# Mutating a helical minibinder against a tRNA-modifying enzyme

The starting design was a 64-residue minibinder, modelled with two helices lying against tRNA-uridine aminocarboxypropyltransferase from Halobacteriovorax.

Target: MSREYCPKCEKALGGCICKYATEVANDSFITILRHPSEIKNIKGTAGILKLSLQRIRLIDSEIFEKDDVLLKDFENILIYPSESSCELTQMNFSKNKSYNFIFIDGTWKKAFKIFQLNSFLSEIPCIHLELERVSSYSKIRKQREGGFSTLEAVTEVLSFVDNTPLENLENNFKSFINDLSKFTDS

Starting design: HMSKAEQLRQLDREEAQAYRNAQFVFDYQVNILGEDREEALQDLIDINQAIYADFQQKREEVLQ

This is the structural model for those sequences.
């Protein structure tokens, strides 16, 4: 009966996301802390990133072990709007350092819960993102109701820090959004 | 080794910080991401209620 679910992306076959994945050779490591309630969210984008990025970890929990999240010999940086955070473009990044960028995947209430439950997250450098750089997609989505997706956040950081080639992934994301609008309109 | 009084004072500081963190995220949601203020305010109320409940539980554990 596993025929009802894709063995690679683990979504139901009608919602399989594998066609939106494309290989991305990212230099900076990406760690996604995904709230368990987001695993089956049809609007979720973390799965596309997991299937696409070469250097990525996707960990599902509300409480995390520090040593599972922080990578030794990396500059570990949380992407989250905390009181101590600096805006991405105000930060200097060195080509001589290896970065682990840590994202929280969930609604802002769920992401806040993860931030509060895991005190080590408040002890590392923190960066937030601002709307005006987020999206050439704002016209395409017509109306935003809650900020940018995890995929958009990750691609913004990889583009800014590493100038990672993201054109194929961004095109696939557009297809995902388009297909999703047809699915939710029916 | 902290006394119960010291543990309770530490919890007071941690709770105050949690309310400040929640307020900062609320301000980001409204001012940076442009979320509807009334919807974000309801979410902030829910978060603050959860913070309160969590720290009341922690205080009960200290006082056992």
């Amino acid at each position: 009966m596993s025929r009802e679910y894709c063995p690679k992306c683990e979504k139901a076959l009608g919602g399989c996301i594998c066609k939106y994945a494309t290989e991305v050779a990212n230099d900076s490591f990406i760690t996604i802390l995904r709230h368990p309630s987001e695993i089956k969210n049809i609007k979720g984008t973390a799965g596309i990133l997991k299937l696409s990025l070469q250097r990525i970890r996707l960990i599902d929990s509300e409480i995390f072990e520090k040593d599972d999240v922080l990578l030794k010999d990396f500059e570990n940086i949380l992407i989250y709007p905390s009181e101590s955070s600096c805006e991405l473009t105000q930060m200097n990044f060195s080509k001589n350092k290896s970065y682990n960028f840590i994202f929280i995947d969930g609604t802002w209430k769920k992401a806040f819960k993860i931030f509060q439950l895991n005190s080590f997250l408040s002890e590392i450098p923190c960066i937030h993102l601002e709307l005006e750089r987020v999206s050439s997609y704002s016209k395409i989505r017509k109306q935003r109701e809650g900020g940018f997706s995890t995929l958009e956040a990750v691609t913004e950081v990889l583009s800014f820090v590493d100038n990672t080639p993201l054109e194929n992934l961004e095109n696939n994301f557009k297809s995902f959004i388009n297909d999703l609008s047809k699915f939710t309109d029916s | 080794h902290m006394s119960k009084a010291e543990q309770l004072r530490q919890l007071d500081r941690e709770e105050a910080q949690a309310y400040r963190n929640a307020q900062f995220v609320f301000d980001y949601q409204v001012n940076i991401l442009g979320e509807d203020r009334e919807e974000a305010l309801q979410d902030l109320i829910d978060i603050n209620q959860a913070i309160y409940a969590d720290f009341q539980q922690k205080r009960e554990e200290v006082l056992q």

Residues numbered above 64 here belong to the target, and all others to the binder. The binder's first helix ran past the target's Tyr80–Glu83 and His128–Glu130 loops, and both helices met a target helix bearing Trp108, Lys109 and Phe112. All structures and changes in binding came from computation, not experiment. Each mutant was built on the best design so far, called the reference.

## Phe24→Thr/Gly34→Glu

Phe24 lay against the target's Pro81, Ser82 and Glu83, while Gly34, in the binder's loop, had no steady partner. Predicted affinity fell sharply. Thr24 reached only Glu83, and Glu34 merely grazed Leu131 and Lys142. Threonine was probably too small to cover the target loop, although losing a flexible glycine may also have mattered.

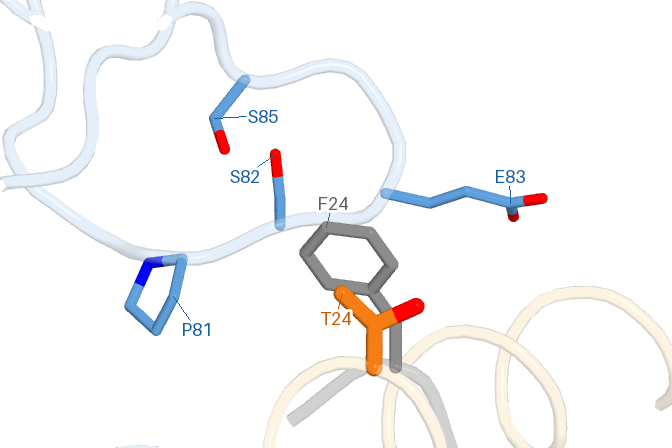
Phe24→Thr near target Pro81, Ser82 and Glu83, with the old side chain gray, the new one orange and target residues blue. These views use one predicted model apiece and draw its polar contacts as dashes; some don't hold up in repeat predictions, and the text doesn't count them.

## Ala22→Met/Leu33→Tyr

Ala22 touched the target's Phe112, and Leu33 rested on Gly147 and Phe148. The mutant was a much poorer predicted binder. Met22 found no additional partner, and Tyr33 lost Phe148, suggesting that the extra bulk fitted badly at one or both sites.

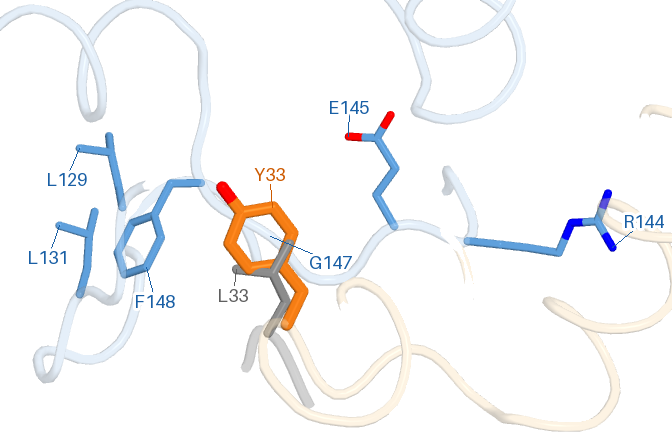
Leu33→Tyr near target Gly147 and Phe148.

## Gln17→His/Ile47→Asp

Gln17 hydrogen-bonded to the target's Glu83, and Ile47 sat against Trp108, Lys109 and Phe112. These mutations were predicted to destabilize the complex severely. No reliable binding arrangement emerged, so new contacts could not be assigned. Placing a carboxylate between aromatic rings was a plausible cause.

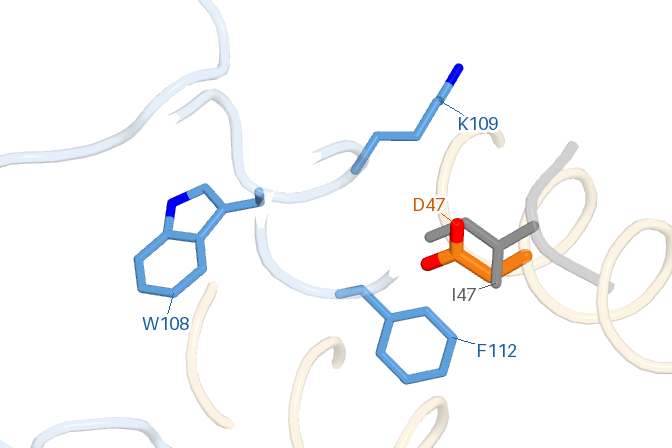
Ile47→Asp beside target Trp108, Lys109 and Phe112.

## Gln29→Phe/Leu44→Phe

Gln29 leaned on the target's Trp108, which Leu44 only brushed. The result was a predicted loss. Each phenylalanine repeated its predecessor's contact, leaving the decline unexplained.

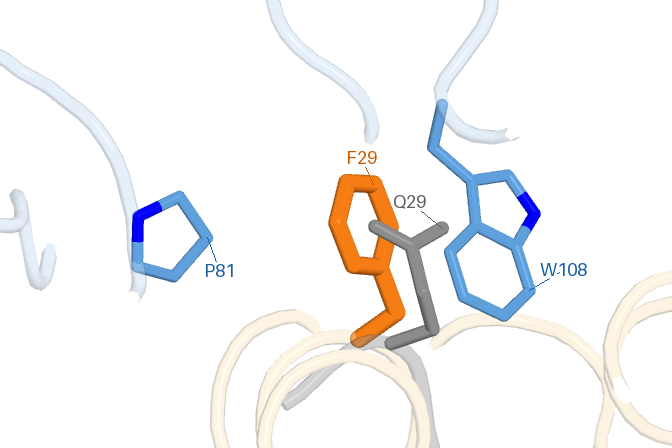
Gln29→Phe with target Pro81 and Trp108.

## Gln29→Arg/Glu39→Asp

Gln29, the neighbor of target Trp108, was changed along with Glu39, which had no lasting target contact. Predicted affinity rose greatly, and this mutant became the reference. Arg29 lay against Trp108, which now met Tyr28 and Leu33 instead of Asp43 and Ile47, and the Leu33 backbone gained a hydrogen bond to Lys142. Asp39 made no steady contact. A cation–π interaction between arginine and tryptophan may have organized this patch, though the mutations were not tested separately.

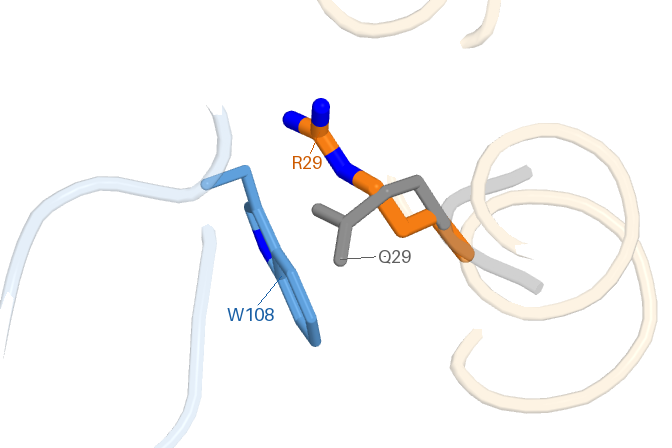
Gln29→Arg beside target Trp108.

## Asn21→Ala/Arg29→Asn

In the new reference, Asn21 touched the target's Phe112 and Phe115, and Arg29 covered Trp108. A large predicted loss followed. Ala21 kept only Phe112, while Asn29 scarcely reached Trp108, which traded Tyr28 and Leu33 for Phe26, Asp43 and Ile47. Both replacements seemed too short to preserve the packing.

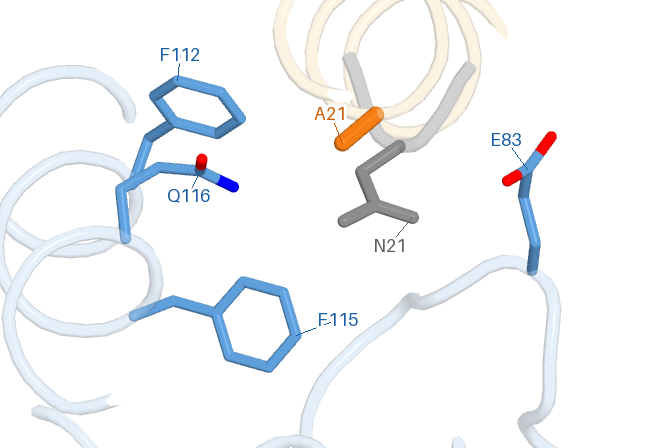
Asn21→Ala near target Phe112, Phe115 and Gln116.

## Phe24→Leu/Asp46→Glu

Phe24 spanned the target's Pro81–Glu83 stretch, and Asp46 formed a salt bridge with Lys109. Predicted affinity was essentially unchanged, and the reference was retained. Leu24 and Glu46 preserved those interactions, although Arg20 slipped off Glu83. A sizeable hydrophobic group and an acid apparently sufficed at these respective sites.

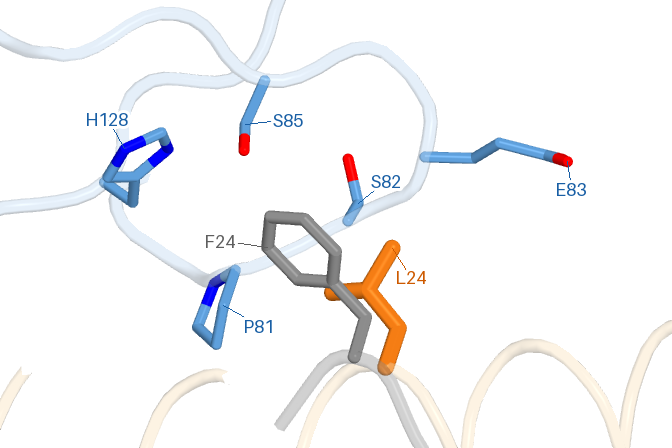
Phe24→Leu near target Pro81, Ser82 and Glu83.

## Phe24→Tyr/Glu35→Leu

Besides Phe24 on the Pro81 loop, this mutant altered Glu35, which hydrogen-bonded to the target's Trp108 and touched Gly146. The pair was expected to reduce affinity. Tyr24 kept the loop contacts, but Leu35 retained only Gly146. The Gln17–Glu83 and Leu33–Lys142 hydrogen bonds also disappeared, and this loss of polar contacts perhaps outweighed a regained Asp43–Lys109 salt bridge.

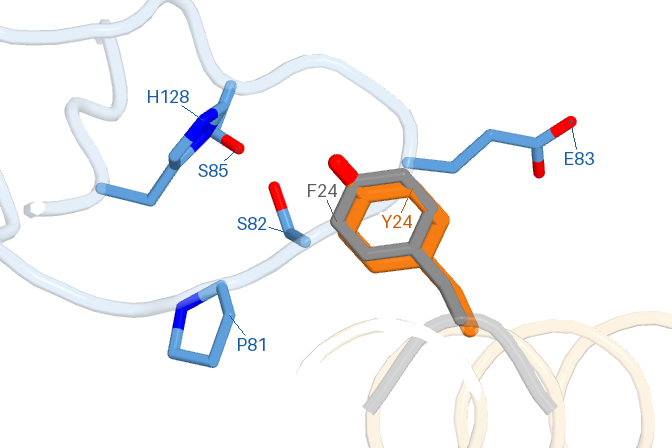
Phe24→Tyr near target Pro81, Ser82 and Glu83.

## Arg29→Gly/Gly34→Asn

Arg29 rested on the target's Trp108, and Gly34 lightly touched Lys142. The mutant was a far poorer predicted binder. Neither new residue held a steady contact, Tyr28 and Leu33 left Trp108, and the backbone bond to Lys142 broke. Removing arginine probably undid the patch, and glycine may also have weakened the helix.

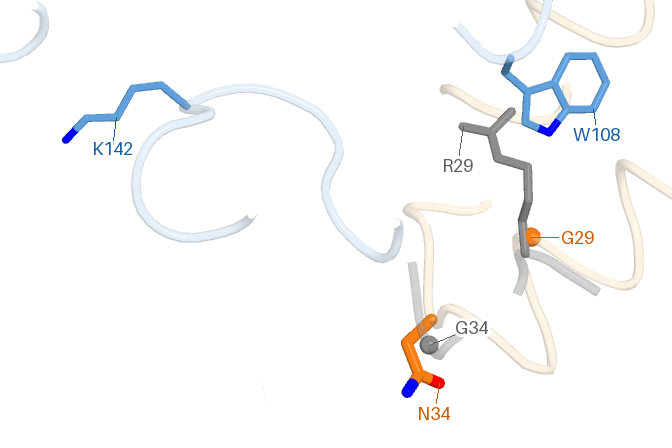
Arg29→Gly and Gly34→Asn with target Trp108 and Lys142.

## Gly34→Glu/Ile51→Tyr

Gly34 skimmed the target's Lys142, while Ile51 packed against Phe112. Predicted affinity dropped steeply. Tyr51 added a contact with Gln116, but Glu34 found no stable partner and the Leu33–Lys142 bond was again lost. The loop may have needed glycine to position that backbone, although crowding by tyrosine could not be excluded.

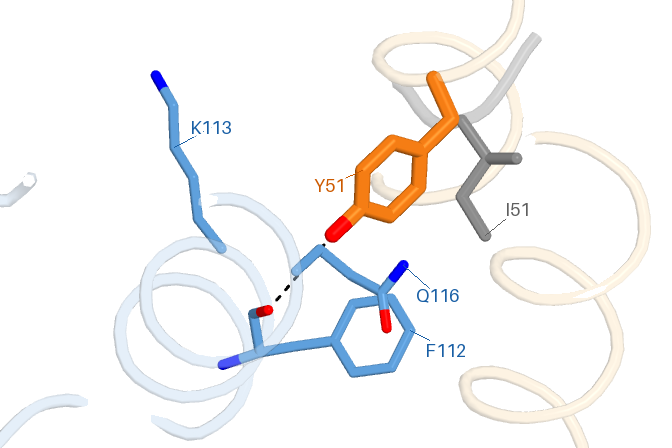
Ile51→Tyr near target Phe112, Lys113 and Gln116.

## Asn21→Asp/Ile47→Met

Asn21 lay on the target's Phe112 and Phe115, and Ile47 on Lys109 and Phe112. The mutations were predicted to stabilize the complex, and both passed into a new reference. Asp21 kept its packing and hydrogen-bonded to Gln116, despite approaching the like-charged Glu83. Met47 extended to Trp108, and Asp43 recovered its salt bridge with Lys109. The added hydrogen bond, methionine's flexible reach or both could have been responsible.

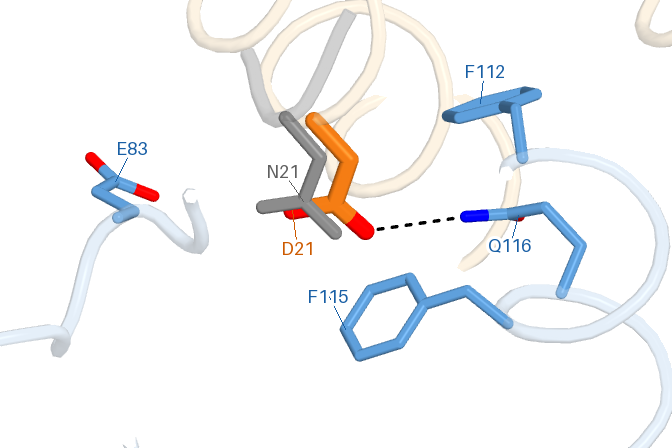
Asn21→Asp among target Glu83, Phe112, Phe115 and Gln116.

## Ala18→Val/Arg29→His

Ala18 sat just within reach of the target's Phe112 and Gln116, and Arg29 lay on Trp108. The predicted loss was large. Val18 packed more fully against both neighbors, but Asp21 lost Phe115. His29 still touched Trp108, yet Tyr28 and Leu33 did not, suggesting that a short, largely neutral ring could not stand in for arginine.

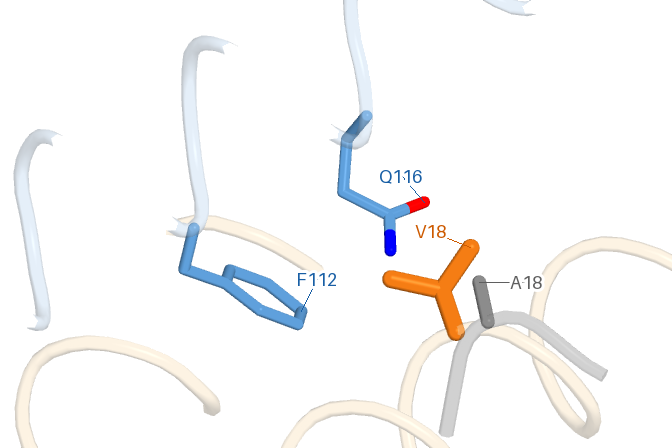
Ala18→Val beside target Phe112 and Gln116.

## Phe24→Gln/Met47→Leu

Phe24 covered the target's Pro81–Glu83 stretch, and Met47 bridged Trp108, Lys109 and Phe112. This combination was expected to reduce affinity greatly. The binder shifted, Gln24 lost Pro81, and both Leu47 and Val25 parted from Trp108. Weaker hydrophobic anchoring on both helices offered a likely explanation.

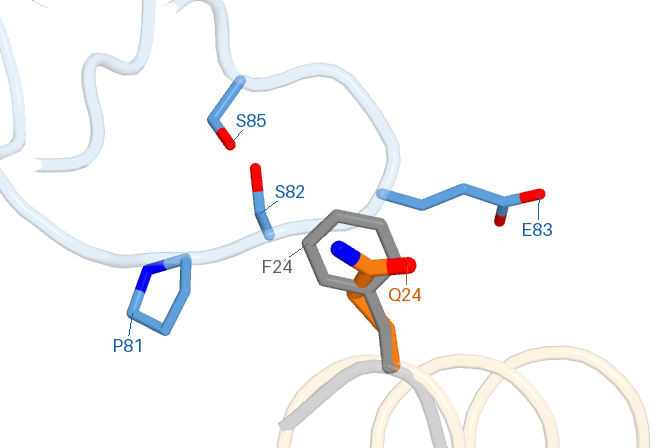
Phe24→Gln near target Pro81, Ser82 and Glu83.

## Asp21→Leu/Arg29→Phe

Asp21 touched the target's Phe112 and Phe115 and bonded to Gln116, while Arg29 contacted Trp108. Predicted affinity fell substantially. Leu21 additionally reached Tyr80 and Ser82, and Phe29 reached Gly146, but the Asp21–Gln116 and Gln17–Glu83 hydrogen bonds vanished. Tyr28 and Leu33 again left Trp108. Broader nonpolar contact apparently could not repay these losses.

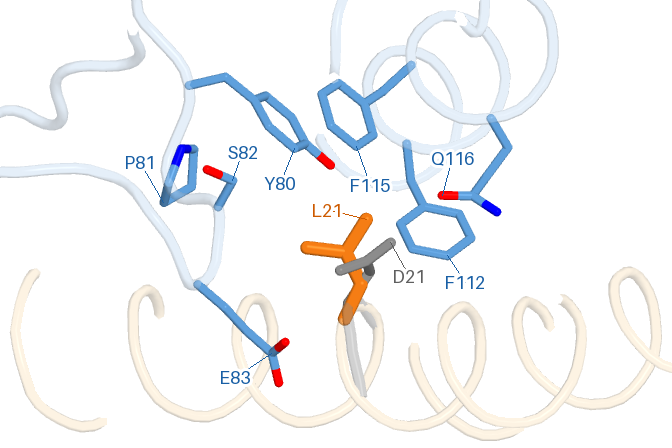
Asp21→Leu among target Tyr80, Ser82, Phe112, Phe115 and Gln116.

## Arg29→Glu/Asp43→His

Arg29 lay against the target's Trp108, and Asp43 paired with Lys109. The mutations were predicted to destabilize the complex strongly. The binder could not be placed with confidence, so any explanation was tentative: reversing the charge beside the tryptophan and removing an acid beside the lysine may both have hurt.

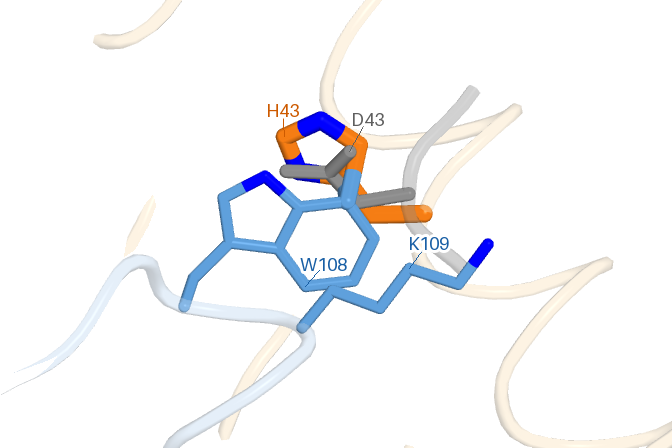
Asp43→His near target Trp108 and Lys109.

## Phe24→Ala/Ile51→Asn

Phe24 rested on the target's Pro81, Ser82 and Glu83, and Ile51 on Phe112. A much poorer predicted binder resulted. Ala24 lost Pro81, as threonine and glutamine had, and Asn51 set a polar amide against Phe112. Asp21 abandoned Phe112 and Gln116 for the Glu83 backbone. Both mutations probably eroded hydrophobic packing.

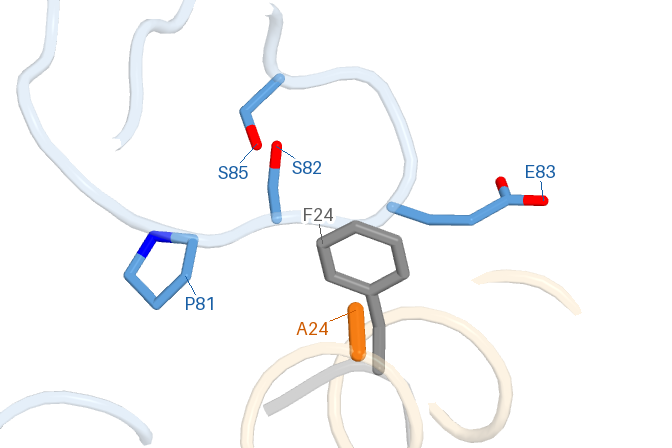
Phe24→Ala near target Pro81, Ser82 and Glu83.

## Leu33→Val/Glu35→Met

Leu33 touched the target's Trp108 and Phe148 and bonded through its backbone to Lys142, while Glu35 hydrogen-bonded to Trp108. The outcome was a large predicted loss. Val33 met only Gly146 and Gly147, and Met35 only Gly146. Valine seemed too short to reach the aromatic rings, and methionine was a poor substitute for a hydrogen-bonding carboxylate.

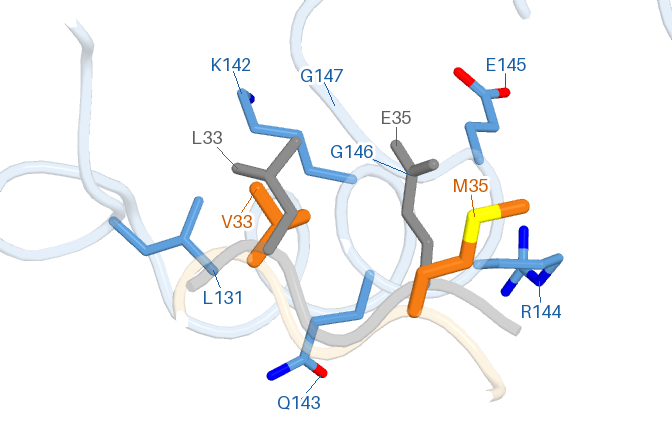
Leu33→Val and Glu35→Met near target Lys142, Gly146 and Gly147.

## What the target favored

The best design carried Asn21→Asp/Gln29→Arg/Glu39→Asp/Ile47→Met. It was a far better predicted binder than the starting design, and its interface was modelled with confidence.

Final design: HMSKAEQLRQLDREEAQAYRDAQFVFDYRVNILGEDREDALQDLIDMNQAIYADFQQKREEVLQ

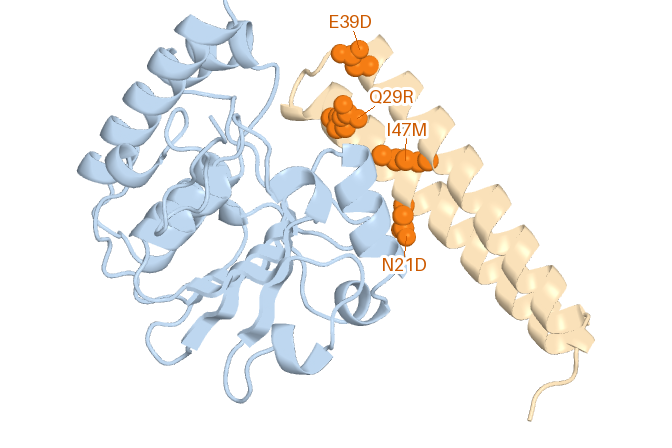
The final complex, with the target pale blue, the binder pale orange and side chains that differ from the start as orange spheres.

Because mutations came in pairs, individual preferences remained inferences. The predictions favored enclosing the target's Trp108 with binder Arg29, Val25, Tyr28, Leu33 and Met47, with Glu35 supplying a hydrogen bond. Position 24 called for a hydrophobic side chain long enough to cover Pro81, such as phenylalanine or leucine. Target Phe112 was suited by Ala22, Met47 and Ile51, with nearby Asp21 bonding to Gln116. Acids at 43 and 46 complemented Lys109, and Gly34 appeared to support the backbone bond to Lys142.

The predictions argued against replacing Arg29 or Gly34, using small or polar residues at 24, placing polar groups at 47 or 51, and trading the hydrogen bonds at 21 and 35 for nonpolar bulk.